The target is a DUF985 domain-containing protein from leotiomyceta.

Target sequence: MQYSLALFWLPFSLAFHLPNAFNKQVQRSKTPINECSAGQIIDLLNMETSDEGGYFYQTFKDPDVVPGTNRSISTAIYYLLQGSTGQSLWHTLDAAEVWHYYAGAPLVLSVSYNNGSCGKDYVMGPDLFGGQRPQAVVEKSQWQSARSLGEWTLVGTTVAPGFDPNGQVLKPKGWEPKSCKPTQ

Starting minibinder sequence: MENAMDRMLRRMSARDRQILLDNLKDPDSKASRYFDMVETKALDEVRRQARARGASAGEADALAARAKKRHALLRDGLPYEAYEARRRRE

Here is the predicted structure of the unmutated complex.
């Protein structure tokens, strides 16, 4: 409050009043995403912890609803999983979910029917010639779990009809679906 | 010559690559299963390229076996820089 009028401190006085958050935003806007830490991405995208592990941010919830219900016709999120988190918790949704790879290390998306049949692993990533795929579908009521193969992986997911927490079944750490058994 | 395994490793950041390689110590890890998948593609590529150059099936298999031995050094803990140096001498 005791500083002189800005007229004597034109450009330099103004620069010293800029908050650190503004300078960090300018610095982050010039950094390619693959050079970022998980923490920088989480902060930039305002992500929250997810119950299955990792972080999410809802980017879209359709204001239109399924006729006769209050359920949105579709939702979309960003989802980030770090390799240090390990395997995410197994869960199902009462709607199909499409996964889209955006950035980071490859991610293994595991799916199962929990009925003794063999499950599948999809390697999410951009290296099509290396057996990766940028997109995969988890069927309604199919069990799913993920693991990043590196420091972090960023994906998007869409759910239609839109995500409803009452339609999710989430299992505790250590639970695994009933899969195919090796024979002697 | 660079095969699918060599390209996969080169395209990863050094940090992600090291995390993958460290997890190869557990043969049941998702990292190990992914490594095995890429190795299958890499060995098929080596055989296919050898056959295209006129090698016999036996010669193509021998080249694939040599590549497999080099890949196995990573699972045995050879640092990536030493692996890359060996690959370049091939």
């Amino acid at each position: 409050m005791q500083y002189s009028l800005a007229l004597f401190w034109l450009p330099f006085s103004l620069a010293f009043h800029l908050p650190n958050a503004f300078n960090k935003q300018v610095q982050r806007s010039k950094t390619p995403i693959n050079e970022c830490s998980a923490g920088q991405i989480i902060d930039l995208l305002n992500m929250e912890t997810s119950d299955e592990g990792g972080y999410f941010y809802q980017t879209f919830k359709d204001p239109d609803v399924v006729p006769g219900t209050n359920r949105s016709i579709s939702t979309a999120i960003y989802y980030l999983l770090q390799g240090s988190t390990g395997q995410s918790l197994w869960h199902t949704l009462d709607a199909a979910e499409v996964w889209h790879y955006y950035a980071g290390a490859p991610l293994v998306l595991s799916v199962s029917y929990n009925n003794g049949s063999c499950g599948k692993d999809y390697v999410m990533g951009p290296d099509l010639f290396g057996g990766q795929r940028p997109q995969a579908v988890v069927e309604k009521s199919q069990w799913q779990s993920a693991r990043s193969l590196g420091e972090w992986t960023l994906v998007g997911t869409t759910v239609a009809p839109g995500f409803d927490p009452n339609g999710q079944v989430l299992k505790p750490k250590g639970w695994e679906p009933k899969s195919c058994k090796p024979t002697q | 010559m660079e095969n699918a395994m060599d390209r996969m490793l080169r395209r990863m950041s050094a940090r992600d690559r090291q995390i993958l390689l460290d997890n190869l110590k557990d043969p049941d890890s998702k990292a190990s299963r992914y490594f095995d998948m890429v190795e299958t593609k890499a060995l098929d590529e080596v055989r296919r390229q050898a056959r295209a150059r006129g090698a016999s099936a036996g010669e193509a298999d021998a080249l694939a076996a040599r590549a497999k031995k080099r890949h196995a050094l990573l699972r045995d803990g050879l640092p990536y820089e030493a692996y890359e140096a060996r690959r370049r001498r091939e």

All structures and binding effects described here are computed; none are measured.

## Step 1: p.Arg15Trp and p.Lys41Arg

Binder Arg15, in helix 2, forms a salt bridge with target Glu151, while binder Lys41, in helix 3, rests on the target's Gly130 and Gly131. In the p.Arg15Trp, p.Lys41Arg mutant, predicted target binding is greatly diminished. No reliable bound structure emerges, and the two effects cannot be separated. The starting sequence remains the working design.

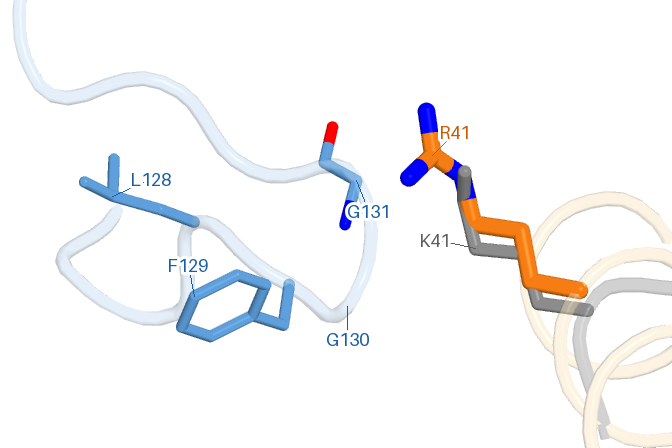
The p.Lys41Arg site near target Gly130 and Gly131, with the old side chain gray, the new one orange and target residues blue. The close-ups each come from a single predicted structure, whose polar contacts are dashed; the text goes by what most predictions agree on, which may be fewer bonds.

## Step 2: p.Asp16Ser

In helix 2, binder Asp16 touches target Ala105 and Gly150 and hydrogen-bonds to the backbone of Glu151, close to that residue's negative charge. Following p.Asp16Ser, predicted affinity falls far below that of the working design, which stands. The mutant cannot be placed with confidence, so contacts offer no explanation.

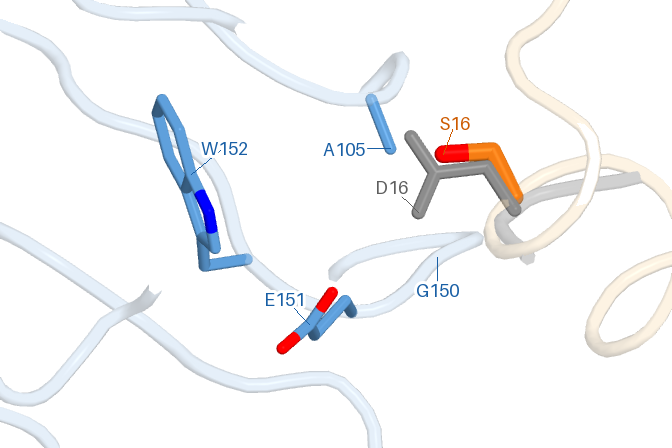
The p.Asp16Ser variant overlaid on the earlier pose, near target Ala105, Gly150 and Glu151.

## Step 3: p.Met37Ser

Binder Met37, in helix 3, lies against target Gly131. Relative to the working design, p.Met37Ser is predicted to give a roughly equivalent binder. Serine makes no lasting contact, suggesting that methionine contributes little here. The mutation is not kept.

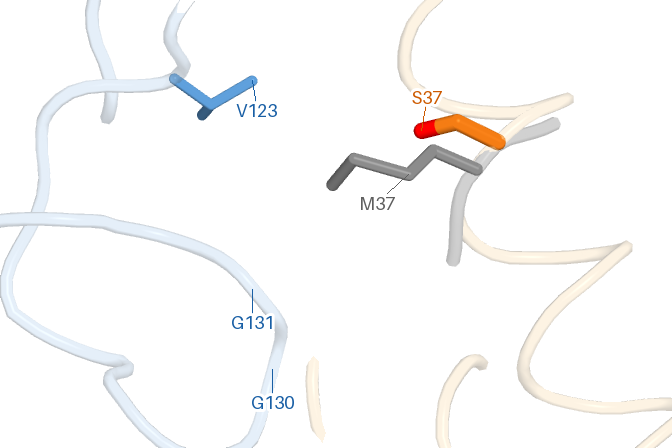
The p.Met37Ser site with target Val123, Gly130 and Gly131.

## Step 4: p.Lys30Asn and p.Tyr34Phe

From helix 3, binder Lys30 touches target Val108 and Arg147, hydrogen-bonds to Ser110 and pairs with Asp121. Binder Tyr34 meets target Val123 and Leu149 and hydrogen-bonds to Gln132. The p.Lys30Asn, p.Tyr34Phe mutant shows sharply diminished computed binding and is dropped. Its placement is uncertain; losing the lysine's salt bridge may matter, but neither mutation is tested alone.

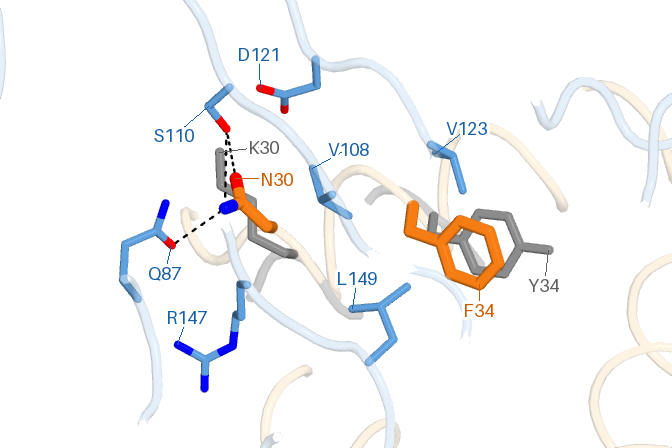
The p.Lys30Asn and p.Tyr34Phe sites with target Val108, Asp121, Val123 and Leu149.

## Step 5: p.Lys41Phe

Binder Lys41 lies along the target loop at Gly130 and Gly131. After p.Lys41Phe, modelled affinity decreases steeply, so lysine stays. There is no dependable pose, but a rigid ring may suit this exposed backbone less than a flexible, charged chain does.

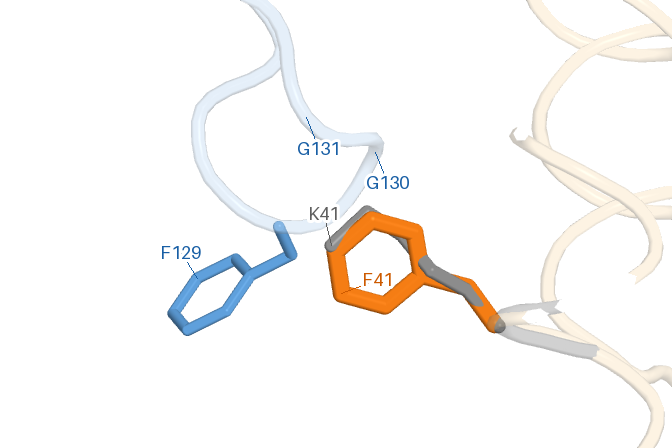
The p.Lys41Phe variant overlaid on the earlier pose, beside target Phe129, Gly130 and Gly131.

## Step 6: p.Tyr34Val

Binder Tyr34 covers target Val123 and Leu149 and hydrogen-bonds to Gln132. Relative to the working design, p.Tyr34Val makes a far better predicted binder and is carried forward.

Valine keeps both hydrophobic contacts without the hydrogen bond. Elsewhere, binder Arg7 gains a salt bridge with target Asp127, and binder Met12 reaches target Pro106. The smaller side chain probably lets the whole binder settle more favorably.

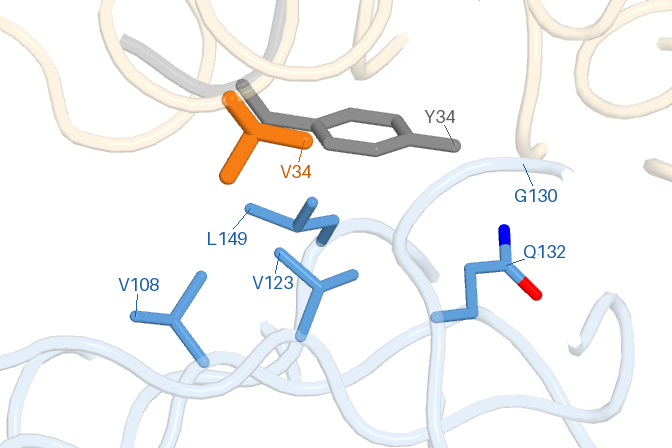
The p.Tyr34Val site with target Val123, Gln132 and Leu149.

## Step 7: p.Arg15Val

Binder Arg15 leans on target Glu151 and pairs with its charge. In the p.Arg15Val mutant, expected binding is greatly diminished, and arginine is retained. No convincing complex results. Valine, like tryptophan earlier, cannot form the salt bridge, which suggests that the positive charge matters.

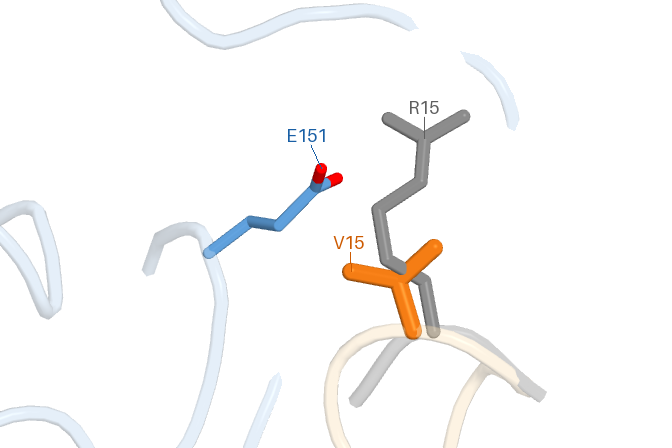
The p.Arg15Val variant overlaid on the earlier pose, beside target Glu151.

## Step 8: p.Leu20Met

Binder Leu20, in helix 2, makes hydrophobic contact with target Leu149. Following p.Leu20Met, predicted affinity decreases, leaving the working design unchanged. Methionine only grazes Leu149, perhaps because its slender, flexible chain offers a less solid surface.

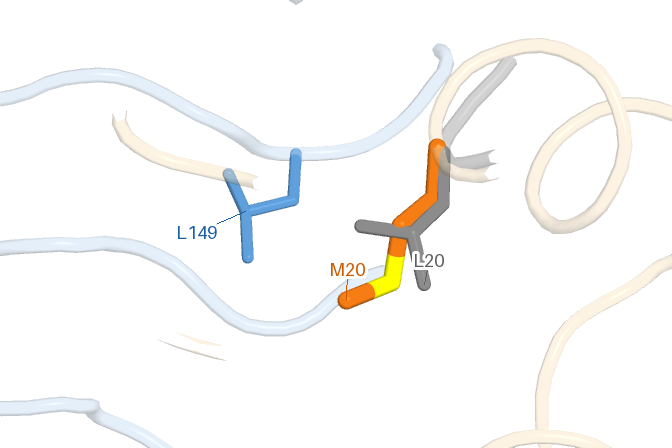
The p.Leu20Met site with target Leu149.

## Step 9: p.Arg7Lys

Binder Arg7, in helix 1, rests against target Asp127 in a salt bridge. Relative to the working design, p.Arg7Lys makes a much poorer predicted binder and is rejected.

Lysine holds no persistent contact, and binder Met12 leaves target Pro106, although binder Met37 regains target Gly131. Charge alone seems insufficient: arginine's longer reach and forked hydrogen-bonding group may be needed.

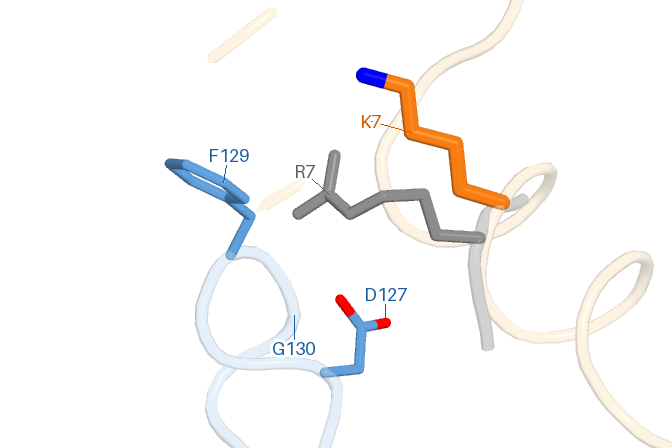
The p.Arg7Lys site with target Asp127, Phe129 and Gly130.

## Step 10: p.Ile19Leu and p.Ala31Thr

Binder Ile19, in helix 2, sits against target Gly150 and Glu151; binder Ala31, in helix 3, just brushes target Leu149. The p.Ile19Leu, p.Ala31Thr mutant has severely diminished computed binding and is discarded. Its pose is unresolved. Altered branching at position 19 or added bulk at 31 could disturb the fit.

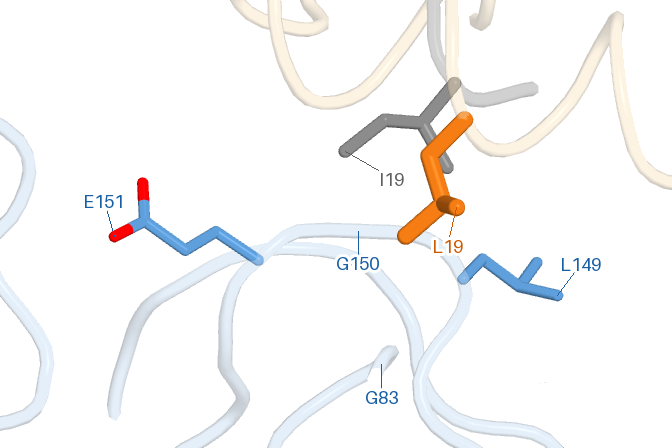
The p.Ile19Leu site with target Leu149, Gly150 and Glu151.

## Step 11: p.Met37Arg and p.Lys41Gln

Binder Met37 now only skims target Val123, while binder Lys41 still meets target Gly130 and Gly131. After p.Met37Arg and p.Lys41Gln, predicted affinity drops sharply, and neither is kept. No trustworthy structure results. The earlier single mutations cast suspicion on losing Lys41, but arginine at 37 could also be harmful.

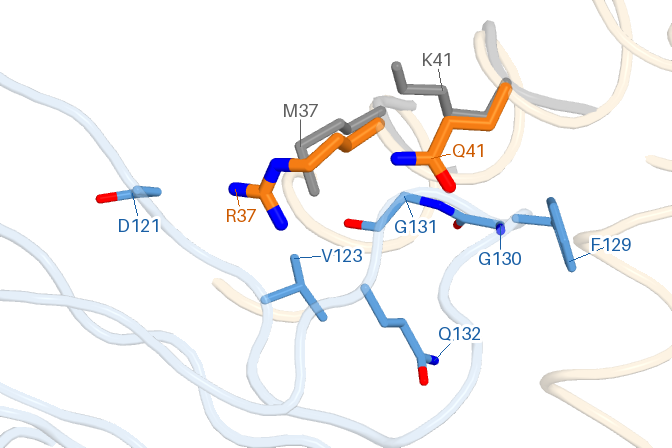
The p.Met37Arg, p.Lys41Gln variant overlaid on the earlier pose, near target Val123, Gly130 and Gly131.

## Step 12: p.Asp16Asn

Binder Asp16 still touches target Ala105 and Gly150 and bonds to the Glu151 backbone. Relative to the working design, p.Asp16Asn makes a far poorer binder in the prediction and is set aside. With no reliable pose, the cause is unclear, but removing the negative charge is evidently not enough to help.

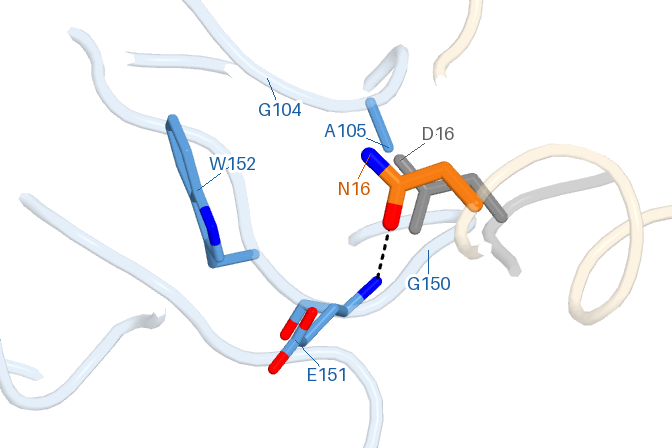
The p.Asp16Asn site with target Ala105, Gly150 and Glu151.

## Step 13: p.Lys30Trp

Binder Lys30 lies across the target's strands at Val108 and Arg147, forming a salt bridge with Asp121. In the p.Lys30Trp mutant, modelled binding is greatly diminished, so lysine remains. The complex is uncertain; tryptophan cannot pair with the aspartate and may also be too bulky.

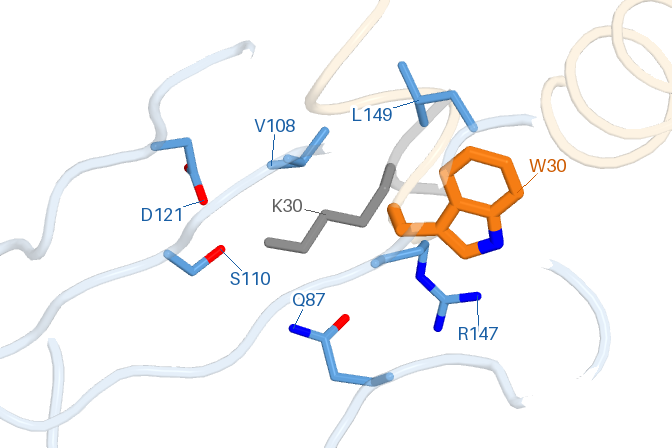
The p.Lys30Trp site with target Val108, Asp121 and Arg147.

## Step 14: p.Arg11Leu and p.Leu20Phe

Binder Arg11, in helix 1, forms a salt bridge with target Asp127, and binder Leu20 touches target Leu149. Following p.Arg11Leu and p.Leu20Phe, predicted affinity increases, and both join the working design.

The new leucine makes only glancing contact with target Asp127, while the phenylalanine rests on target Leu149. The ring may offer a broader hydrophobic surface, and binder Arg7 may suffice as the aspartate's partner, but neither mutation can be credited alone.

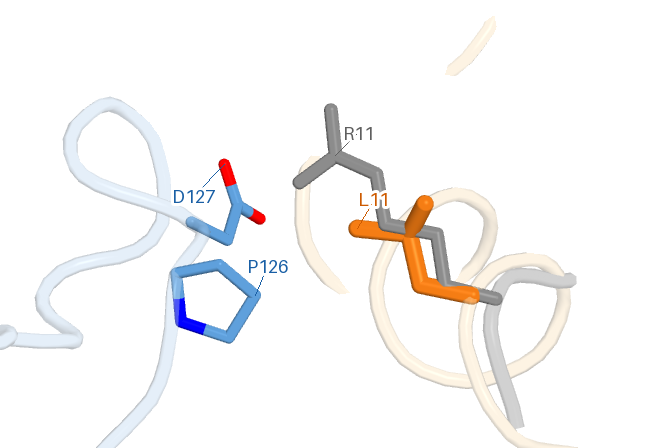
The p.Arg11Leu site with target Pro126 and Asp127.

## Step 15: p.Asp16Ser

Binder Asp16 retains its contacts with target Ala105, Gly150 and the Glu151 backbone, still near a like charge. Relative to the current working design, p.Asp16Ser makes a better predicted binder and is adopted.

Serine keeps the Gly150 contact and the backbone hydrogen bond. Binder Met8 now meets target Pro106, and binder Met37 settles against target Val123 and Gly131. A neutral side chain smaller than asparagine may relieve repulsion while still fitting. Since the same mutation fares very badly in step 2, its benefit apparently depends on the mutations adopted in between.

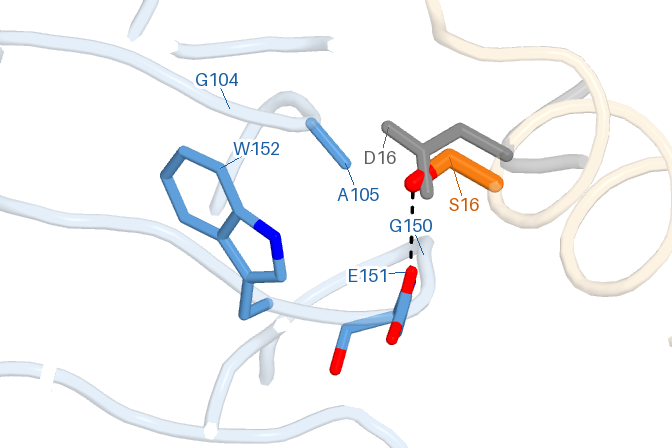
The p.Asp16Ser site with target Ala105, Gly150 and Glu151.

## What the predictions favor

The best design combines p.Arg11Leu, p.Asp16Ser, p.Leu20Phe and p.Tyr34Val, and is predicted to bind far better than the start, with a confidently modelled interface.

Final sequence: MENAMDRMLRLMSARSRQIFLDNLKDPDSKASRVFDMVETKALDEVRRQARARGASAGEADALAARAKKRHALLRDGLPYEAYEARRRRE

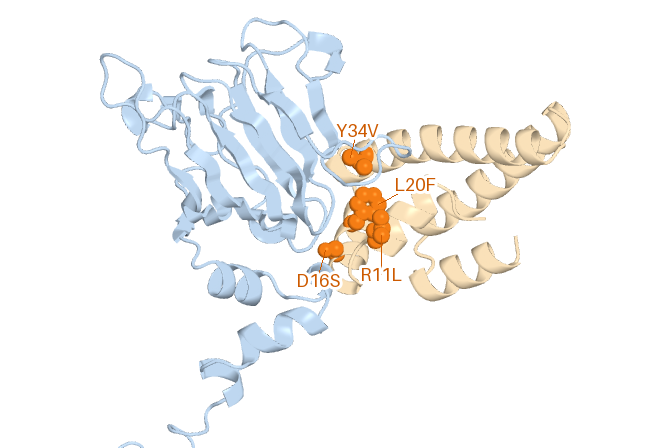
The final complex, with the target pale blue, the binder pale orange and side chains that differ from the start as orange spheres.

The predictions favor positive binder residues opposite the target's acids: Arg7 at Asp127, Arg15 at Glu151 and Lys30 at Asp121. For the target's hydrophobic patch, they prefer a compact valine at binder position 34, over Val123 and Leu149, with Phe20 alongside, tested only together with Leu11.

Against the target's loops, the favored binder places Ile19 and a small, neutral Ser16 at Gly150 and Glu151, a flexible Lys41 at Gly130 and Gly131, and Met8 and Met12 at Pro106. Binder Met37 adds packing, though it appears dispensable in the starting design.

In the binder, the predictions argue against uncharged replacements for Arg15 or Lys30, lysine at 7, asparagine at 16, methionine at 20 and phenylalanine at 41. They support serine at 16 only in the company of the other adopted mutations.